Q: Which surface of the target does this antibody Fv cover? The target is a carrier domain-containing protein from Eubacteriales, and the sequences are these.

Target: MKEITKEEILEIVNSVQGVEVTINQCDDNLLELGLDSIKFIQIIVSLEETFECEIPDEKLLLTEMNSISKMLEVIQLAVSESNKSTFESSDI
Starting design, HC and LC: VH: EVQLQQSGAELVKPGSSVKISCKTSGDSFKFGFMNWVKQSHGKSLEWIGNIFPGNGNTRYNQKFKGKATLTVDKSSSTAYIQLNSLTSEDSAVYYCARASRSLTLEYGYALAYWGQGTTLTVSS VL: DIVMTQSPASLSASVGDTVTITCRASEFIDNYLTWYQQKQGGSPQLLVYAASNLGDAVPSRFSGSGSGTQFSLKINRLQPEDFGTYYCQHSLTVLLAFGGGTKLEIK

Here is the predicted structure of the unmutated complex.
Amino acid sequence: MKEITKEEILEIVNSVQGVEVTINQCDDNLLELGLDSIKFIQIIVSLEETFECEIPDEKLLLTEMNSISKMLEVIQLAVSESNKSTFESSDI
Amino acid sequence: EVQLQQSGAELVKPGSSVKISCKTSGDSFKFGFMNWVKQSHGKSLEWIGNIFPGNGNTRYNQKFKGKATLTVDKSSSTAYIQLNSLTSEDSAVYYCARASRSLTLEYGYALAYWGQGTTLTVSS
Amino acid sequence: DIVMTQSPASLSASVGDTVTITCRASEFIDNYLTWYQQKQGGSPQLLVYAASNLGDAVPSRFSGSGSGTQFSLKINRLQPEDFGTYYCQHSLTVLLAFGGGTKLEIK
């Protein structure tokens, strides 16, 4: 099972135009750093595209994903569920 | 080991366009910003911009907006810079560069890996 | 935008000398300052990261220091292979900027 890192999440978040989160801000509330709902959606799309996963609807809330660390937790679970589904359906 | 291999030197005429490639080997292409840097002969380094290969998102130094276009081809692990409307001021060595993924969280975006450089000469 | 100001622009020194190069950031960058060495005909090479950490295989005669906005690179007992150009760069964010460089020439 591939382990996802805070660095990977941070890079994706910082790939969104107008978002600049420093390395020491991984636990900071992104709303207080200027994240708006448009940028949040762009981050979600970027996370799903890069990790080839789907974030559950119940986790698509700013209260659940308002920091790099919280995004990491959600993405780790989403990728784990995707890998488990792929593993169970493939002949390995 | 991560290696960045750039395409060869280019000699072109003013007004034309050129596309320079940078192929990543030895690690993930998807993660880690690909940076492009210009160095005019005998002059300092200028950051052009970057692209995140995982989603294709770009950022540009304002000086290079409209001059440079950054793209990636994930299937070949290759990043590209296209330079348009070339003039003699675009003559330079162009580098691609990446930070070390294992060190970025602790050490920031220090560029650990550099391509060999591609010399572009624009002459009439 | 964070602007990096590097001094001196050029420096002449003899083998065995100790030299110091300085770099100033226009904004607070904590310790996220990187130094590169570029020898003639080569690509820049990572020398120091996070202000004071030596890159792989970098001799201990190199040392970096500073934090906030003021940084320096010190080279003790210069060797012939140390001549070249040195660049600072902030590495705090993905929006990078380089100093103007310091050309270190043999006297």

A: It covers one face built from two helices and the loops beside them. The first helix contributes E7 to S15, the loop after it runs through V16, Q17, E20 and I23 to N24, and the second helix adds S46 to F51. K2 and E52 sit at the edges. The face is rich in acid, with greasy spots at I12, I23 and F51. HC does most of the work: F31, F33 and F52 lie against the helices, while K30, R59 and R101 pair with acids. LC adds a smaller contact around N14, T22 and I23. The structures and the verdicts below are all inferred by computation from modelled complexes; none is a measurement. Residues marked HC or LC belong to the binder, unmarked ones to the target, and numbering simply runs along each chain.

Q: Start with HC F52 in CDR-H2, which rests against E11, I12 and S15. Does HC F52->Y reduce the binder's predicted affinity for the target?

A: Yes, it is predicted to reduce it, so the starting design remains the running best. The model finds no settled placement for Y52. The contacts don't explain why, since tyrosine keeps the aromatic ring.

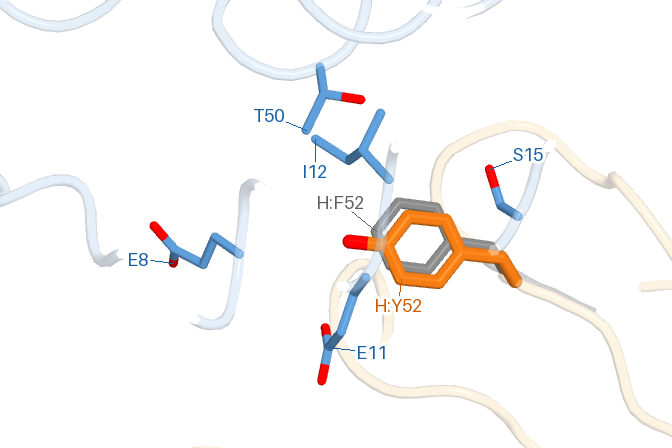
HC F52->Y, with the old side chain gray, the new one orange and target residues E11, I12 and S15 among those in blue. Each close-up shows one of several predicted models, with close polar atoms joined by dashes; only those that persist from model to model count as bonds in the text.

Q: The next variant combines HC G54->R, HC L105->E, HC E106->W and LC Y32->V. G54 only grazes E49 and T50, L105 in CDR-H3 lies against E7 and I23, E106 brushes I23, and LC Y32 in CDR-L1 covers I23 and hydrogen-bonds N24. What's the effect on predicted binding?

A: Negative. The running best is unchanged, and none of the four new residues gets a reliable position. One plausible contributor is E105, which would bring negative charge close to E7, but the mutations can't be separated.

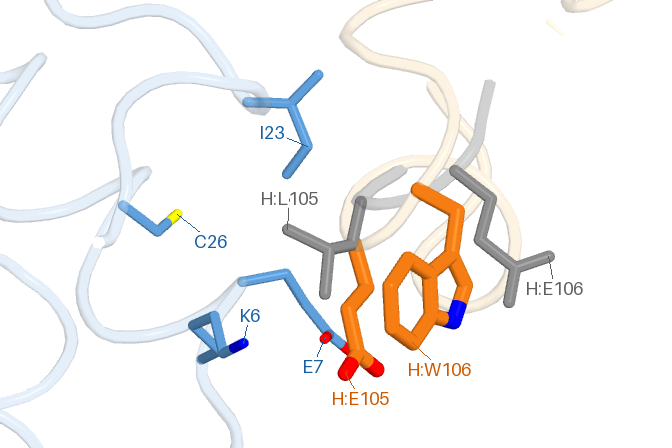
HC L105->E and HC E106->W, shown near target residues E7 and I23.

Q: Two CDR-H1 rings come next. HC F31 touches E8, T50 and F51; HC F33 touches E11, N14 and S15. Evaluate the effect of HC F31->H with HC F33->Y on the binder's predicted affinity.

A: Predicted affinity decreases, and the running best stays. Neither H31 nor Y33 is placed with any certainty. Histidine is more polar than phenylalanine, which may suit the spot beside F51 less well, though the pair was changed together.

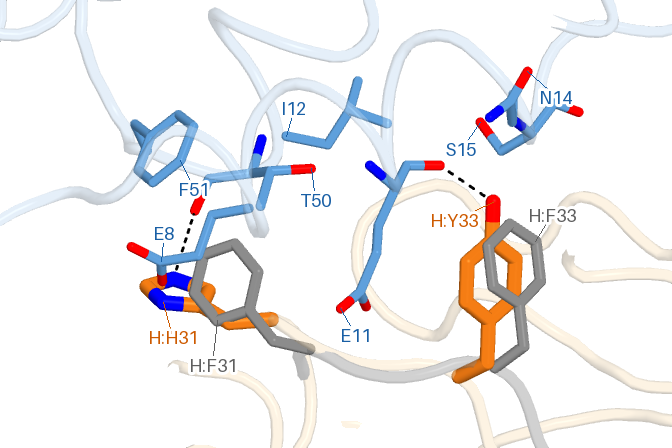
HC F31->H and HC F33->Y, with target residues E8, E11, S15 and F51 among those drawn.

Q: Consider HC F33->M, HC F52->W, HC T58->N and HC Y109->F together. F33 and F52 have the contacts already described, T58 skims Q17, and Y109 in CDR-H3 hydrogen-bonds N14 and covers I23. Does this variant reduce the predicted affinity?

A: Yes, the prediction is a reduction, and the running best holds. No dependable pose emerges for the new side chains. Phenylalanine at 109 lacks the hydroxyl that tyrosine can offer N14, a possible part of the loss.

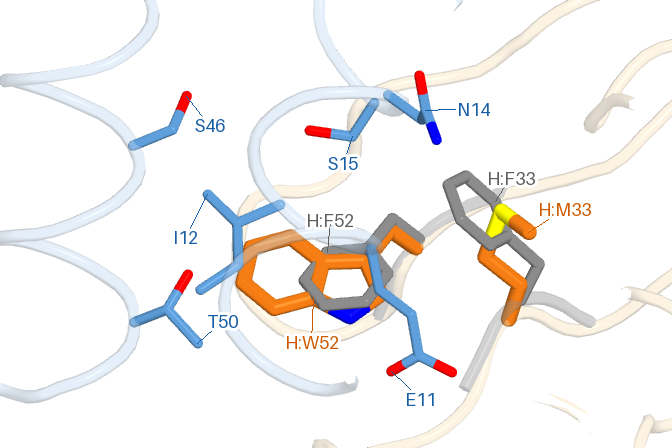
HC F52->W and HC F33->M laid onto the earlier design's pose, near target residues E11, I12, N14 and S15.

Q: HC R59, in CDR-H2, hydrogen-bonds the backbone of N14, V16 and V19 and forms a salt bridge with E20. What's the effect of HC R59->P on predicted binding?

A: Negative. The running best is kept, and P59 has no trustworthy placement. Proline's rigid ring restricts the backbone, which may disturb this loop; here the mutation stands alone, so the predicted loss belongs to it.

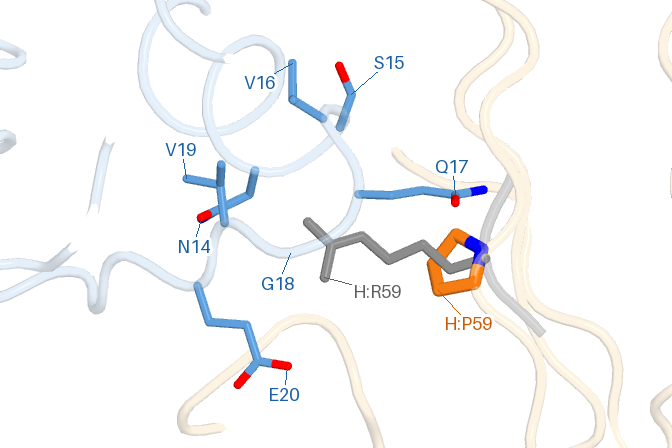
HC R59->P, with target residues N14, V16, V19 and E20 among those drawn.

Q: Now HC F52->R joins HC G54->Q. F52 still lies against E11, I12 and S15, and G54 still makes marginal contact with E49 and T50. Evaluate the effect on predicted affinity.

A: Predicted affinity decreases, leaving the running best in place. The modelled positions of R52 and Q54 are too uncertain to read. Arginine might attract E11, but it gives up the aromatic ring beside I12, which may matter more.

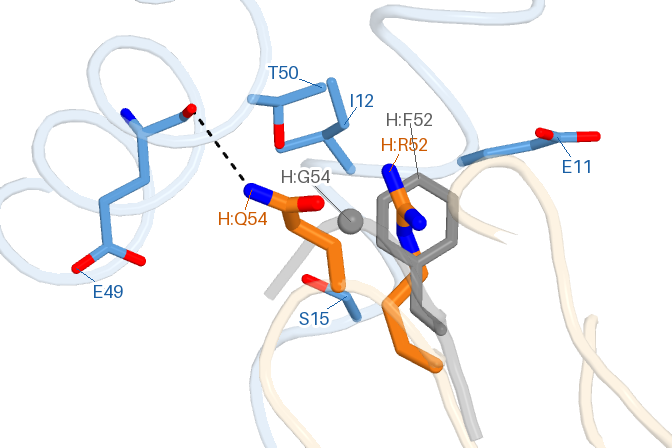
HC F52->R and HC G54->Q, near target residues E11, I12, E49 and T50.

Q: The same two positions change differently: HC F52->V and HC G54->E. Does this variant reduce the predicted affinity?

A: Yes, it is predicted to, and the running best stands. Again the new residues can't be located with confidence. E54 would put negative charge near E49, a likely handicap, but V52 changes at the same time.

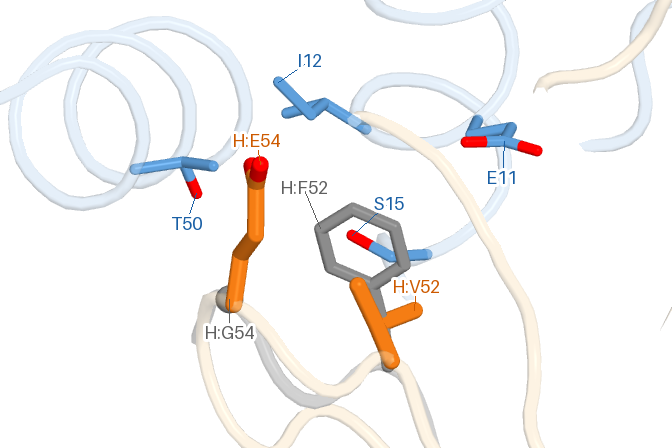
HC F52->V and HC G54->E laid onto the earlier design's pose, near target residues E11, I12, S15 and T50.

Q: Four HC mutations come together: F31->S, N55->K, R59->T and R101->N. F31 covers E8, T50 and F51; N55 hydrogen-bonds S15 and S46; R59 holds the backbone sites and E20; R101 bridges to E8 but sits near the like-charged K2. What's the effect on predicted binding?

A: Negative. The running best doesn't move, and the model can't fix the new side chains in place. Serine at 31 is far smaller than phenylalanine and probably leaves F51 less covered, but no single mutation can be blamed.

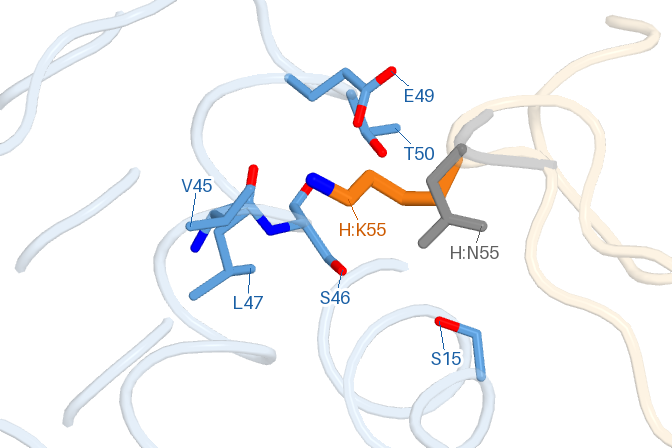
HC N55->K laid onto the earlier design's pose, near target residues S15, S46, E49 and T50.

Q: HC S28->D in CDR-H1 is now paired with HC F52->Y. S28 has no lasting contact with the target, and F52 has its usual three. Evaluate the effect on predicted affinity.

A: Predicted affinity increases, and this variant becomes the running best. D28 forms a salt bridge with K2. Y52 keeps E11, I12 and S15 and adds a hydrogen bond to E11. Nearby, N55 loses its bond to S46 while N57 gains one there and gives up the backbone of S15. Since Y52 alone does worse, D28 seems to make the difference in its company, probably through opposite charge.

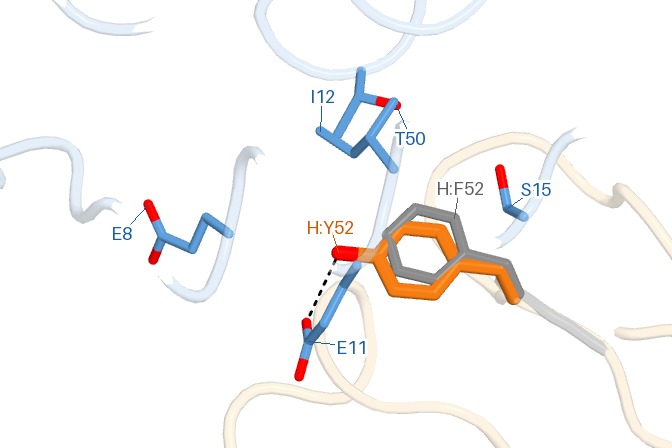
HC F52->Y, with target residues E8, E11, I12, S15 and T50.

Q: With D28 and Y52 carried forward, take HC G54->I and LC Y32->L. G54 grazes E49 and T50, and LC Y32 covers I23. Does this variant reduce the predicted affinity?

A: Yes, a reduction is predicted, so the running best is retained. I54 does gain contact with T50, and L32 still reaches I23. Elsewhere, though, F31 loses F51 and Y52 loses its hydrogen bond to E11, which may outweigh the added greasy contact.

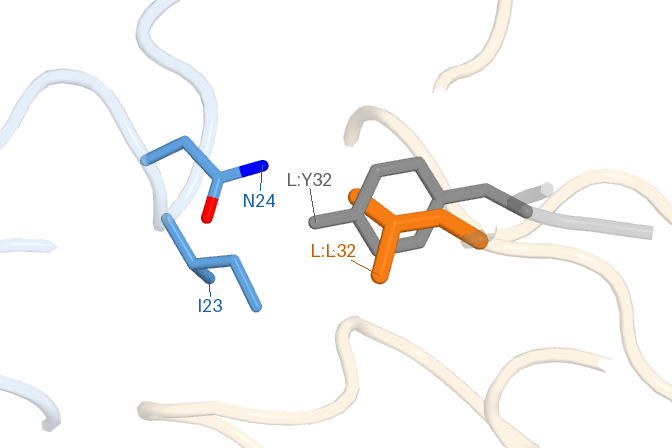
LC Y32->L, near target residues I23 and N24.

Q: Next come HC R59->L, HC R101->Q, HC E106->D and LC V94->P. R59 has its backbone bonds, Q17 and the E20 salt bridge; R101 has E8, with K2 close by; E106 has no stable partner; LC V94 in CDR-L3 touches N14. What's the effect on predicted binding?

A: Positive, and by a large margin: all four mutations enter the running best. L59 keeps only Q17, Q101 and D106 hold nothing steadily, and P94 still meets N14. N55 gains a hydrogen bond to T50. The contacts don't account for so large a gain, and the four can't be told apart.

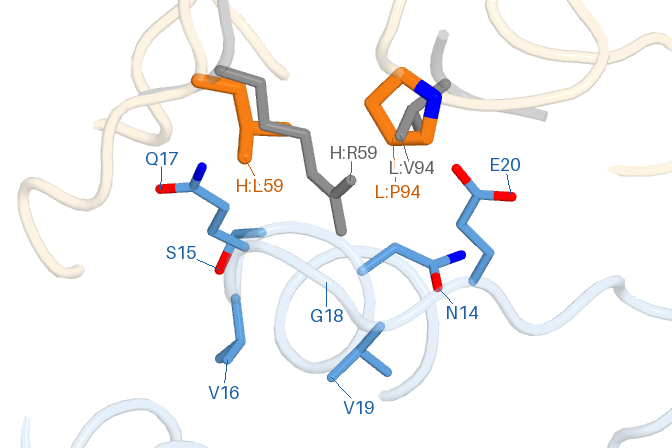
HC R59->L and LC V94->P, with target residues N14, Q17 and E20 among those drawn.

Q: Now HC K30->L, HC F31->N, HC Y52->S and LC L92->F. K30 hydrogen-bonds the backbone of T50, F31 covers E8, T50 and F51, Y52 holds E11, I12 and S15, and LC L92 lightly meets T22. Evaluate the effect on predicted affinity.

A: Predicted affinity decreases greatly, and the running best is untouched. The model offers no clear placement for any of the four. Trading two aromatic rings for small polar side chains probably costs greasy contact, though the shares are unknown.

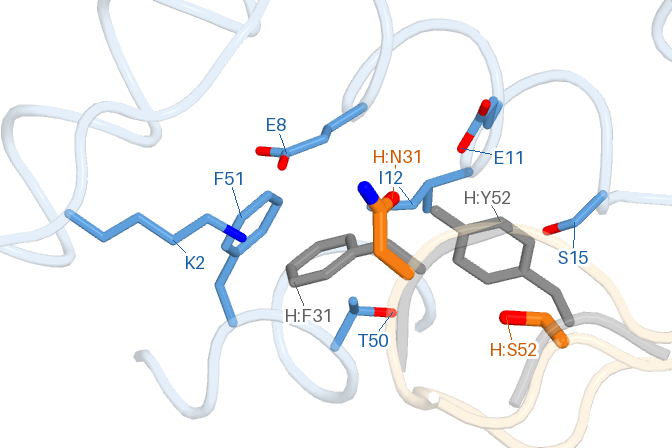
HC Y52->S and HC F31->N laid onto the earlier design's pose, near target residues E8, E11, I12 and F51.

Q: HC L105 now lies against E7, E11 and I23. Does HC L105->G, on its own, reduce the predicted affinity?

A: No, it is predicted to raise it, and G105 joins the running best. Glycine retains just a slight touch on E7. Leucine's greasy side chain beside two charged glutamates may have been a poor match.

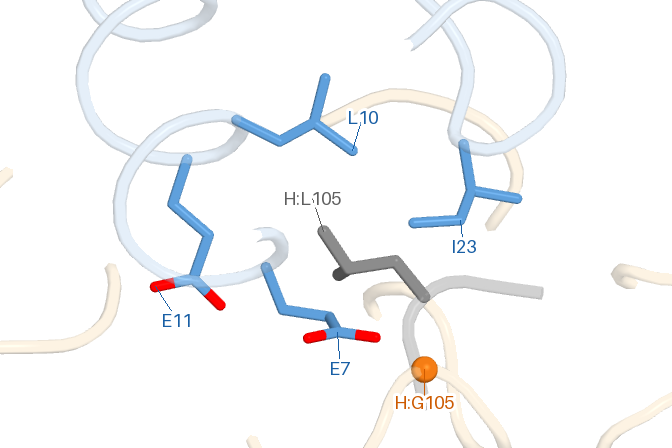
HC L105->G, near target residues E7, L10, E11 and I23.

Q: HC L59->A comes with LC Y32->D. L59 rests against S15 and Q17, and LC Y32 against I23. What's the effect on predicted binding?

A: Negative, and strongly so; the running best stays. Neither new residue settles in the model. A charged aspartate is a poor partner for greasy I23, which may contribute, but A59 also changes.

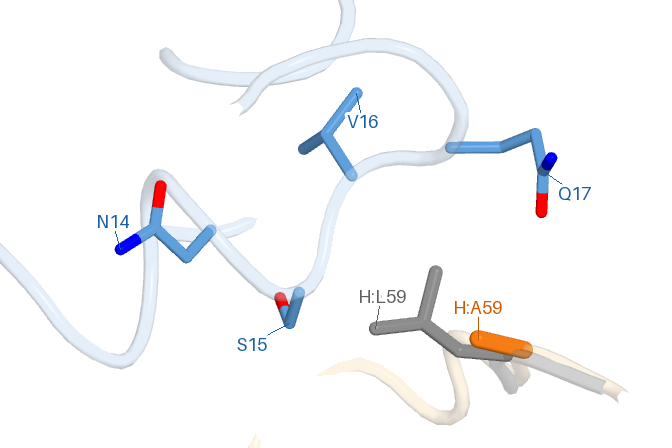
HC L59->A laid onto the earlier design's pose, near target residues N14, S15, V16 and Q17.

Q: Take HC G54->N, HC Y109->I, LC Y32->F and LC L92->A. G54 skims E49 and T50, Y109 hydrogen-bonds N14, LC Y32 covers I23, and LC L92 touches T22. Evaluate the effect on predicted affinity.

A: Predicted affinity decreases sharply, and the running best survives. The variant's interface isn't modelled firmly enough to read new contacts. Isoleucine's side chain can't hydrogen-bond N14, a plausible part of the loss.

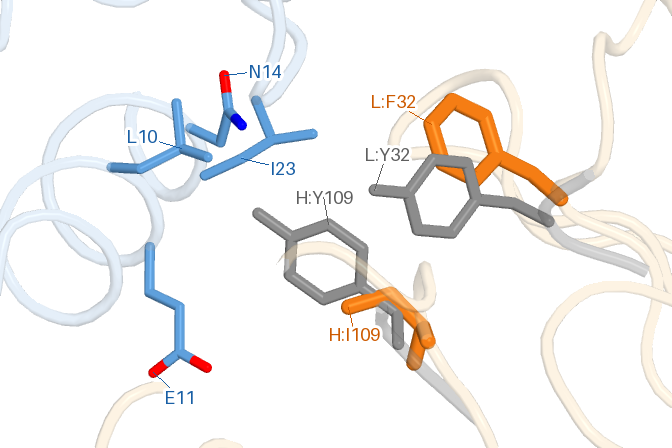
HC Y109->I and LC Y32->F laid onto the earlier design's pose, near target residues E11, N14 and I23.

Q: Which design ends up as the overall best?

A: The one carrying HC S28->D, F52->Y, R59->L, R101->Q, L105->G and E106->D, with LC V94->P. It is predicted to be far better than the starting design.

Final design, HC and LC: VH: EVQLQQSGAELVKPGSSVKISCKTSGDDFKFGFMNWVKQSHGKSLEWIGNIYPGNGNTLYNQKFKGKATLTVDKSSSTAYIQLNSLTSEDSAVYYCARASQSLTGDYGYALAYWGQGTTLTVSS VL: DIVMTQSPASLSASVGDTVTITCRASEFIDNYLTWYQQKQGGSPQLLVYAASNLGDAVPSRFSGSGSGTQFSLKINRLQPEDFGTYYCQHSLTPLLAFGGGTKLEIK

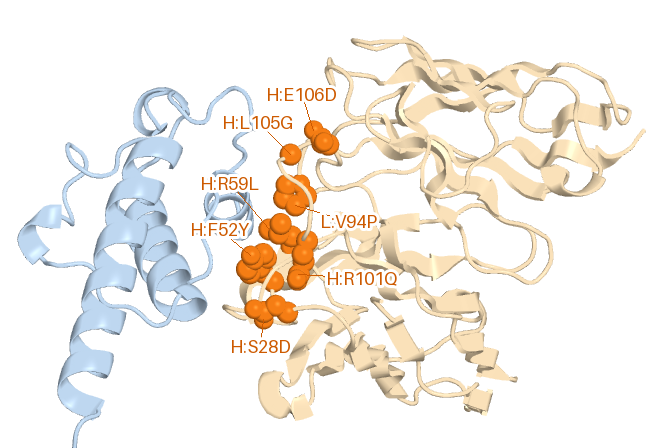
The whole final complex, with the target pale blue, the binder pale orange and the side chains that differ from the start as orange spheres.

Q: So what does this target want from a binder?

A: The predictions favor aromatic side chains from HC against the two helices: F31 by E8, T50 and F51, F33 by E11 and S15, and Y52 by E11, I12 and S15. Y52 does well only alongside D28, whose negative charge suits K2. K30 suits T50 and E52. N55 and N57 offer hydrogen bonds to the serines.

At HC 59, leucine is favored beside S15 and Q17, though it arrived with three other mutations; proline alone does worse, and threonine and alanine appear only in losing combinations. At HC 105, glycine beats leucine on its own. HC G54 is best left alone, since every variant that replaces it loses, always with other changes. The same caution covers HC Y109 at N14, LC Y32 at I23 and LC L92 at T22.

What to avoid, then, is giving up the aromatic rings or adding negative charge near the glutamates. Nor is every salt bridge worth keeping: the best design has lost those to E8 and E20.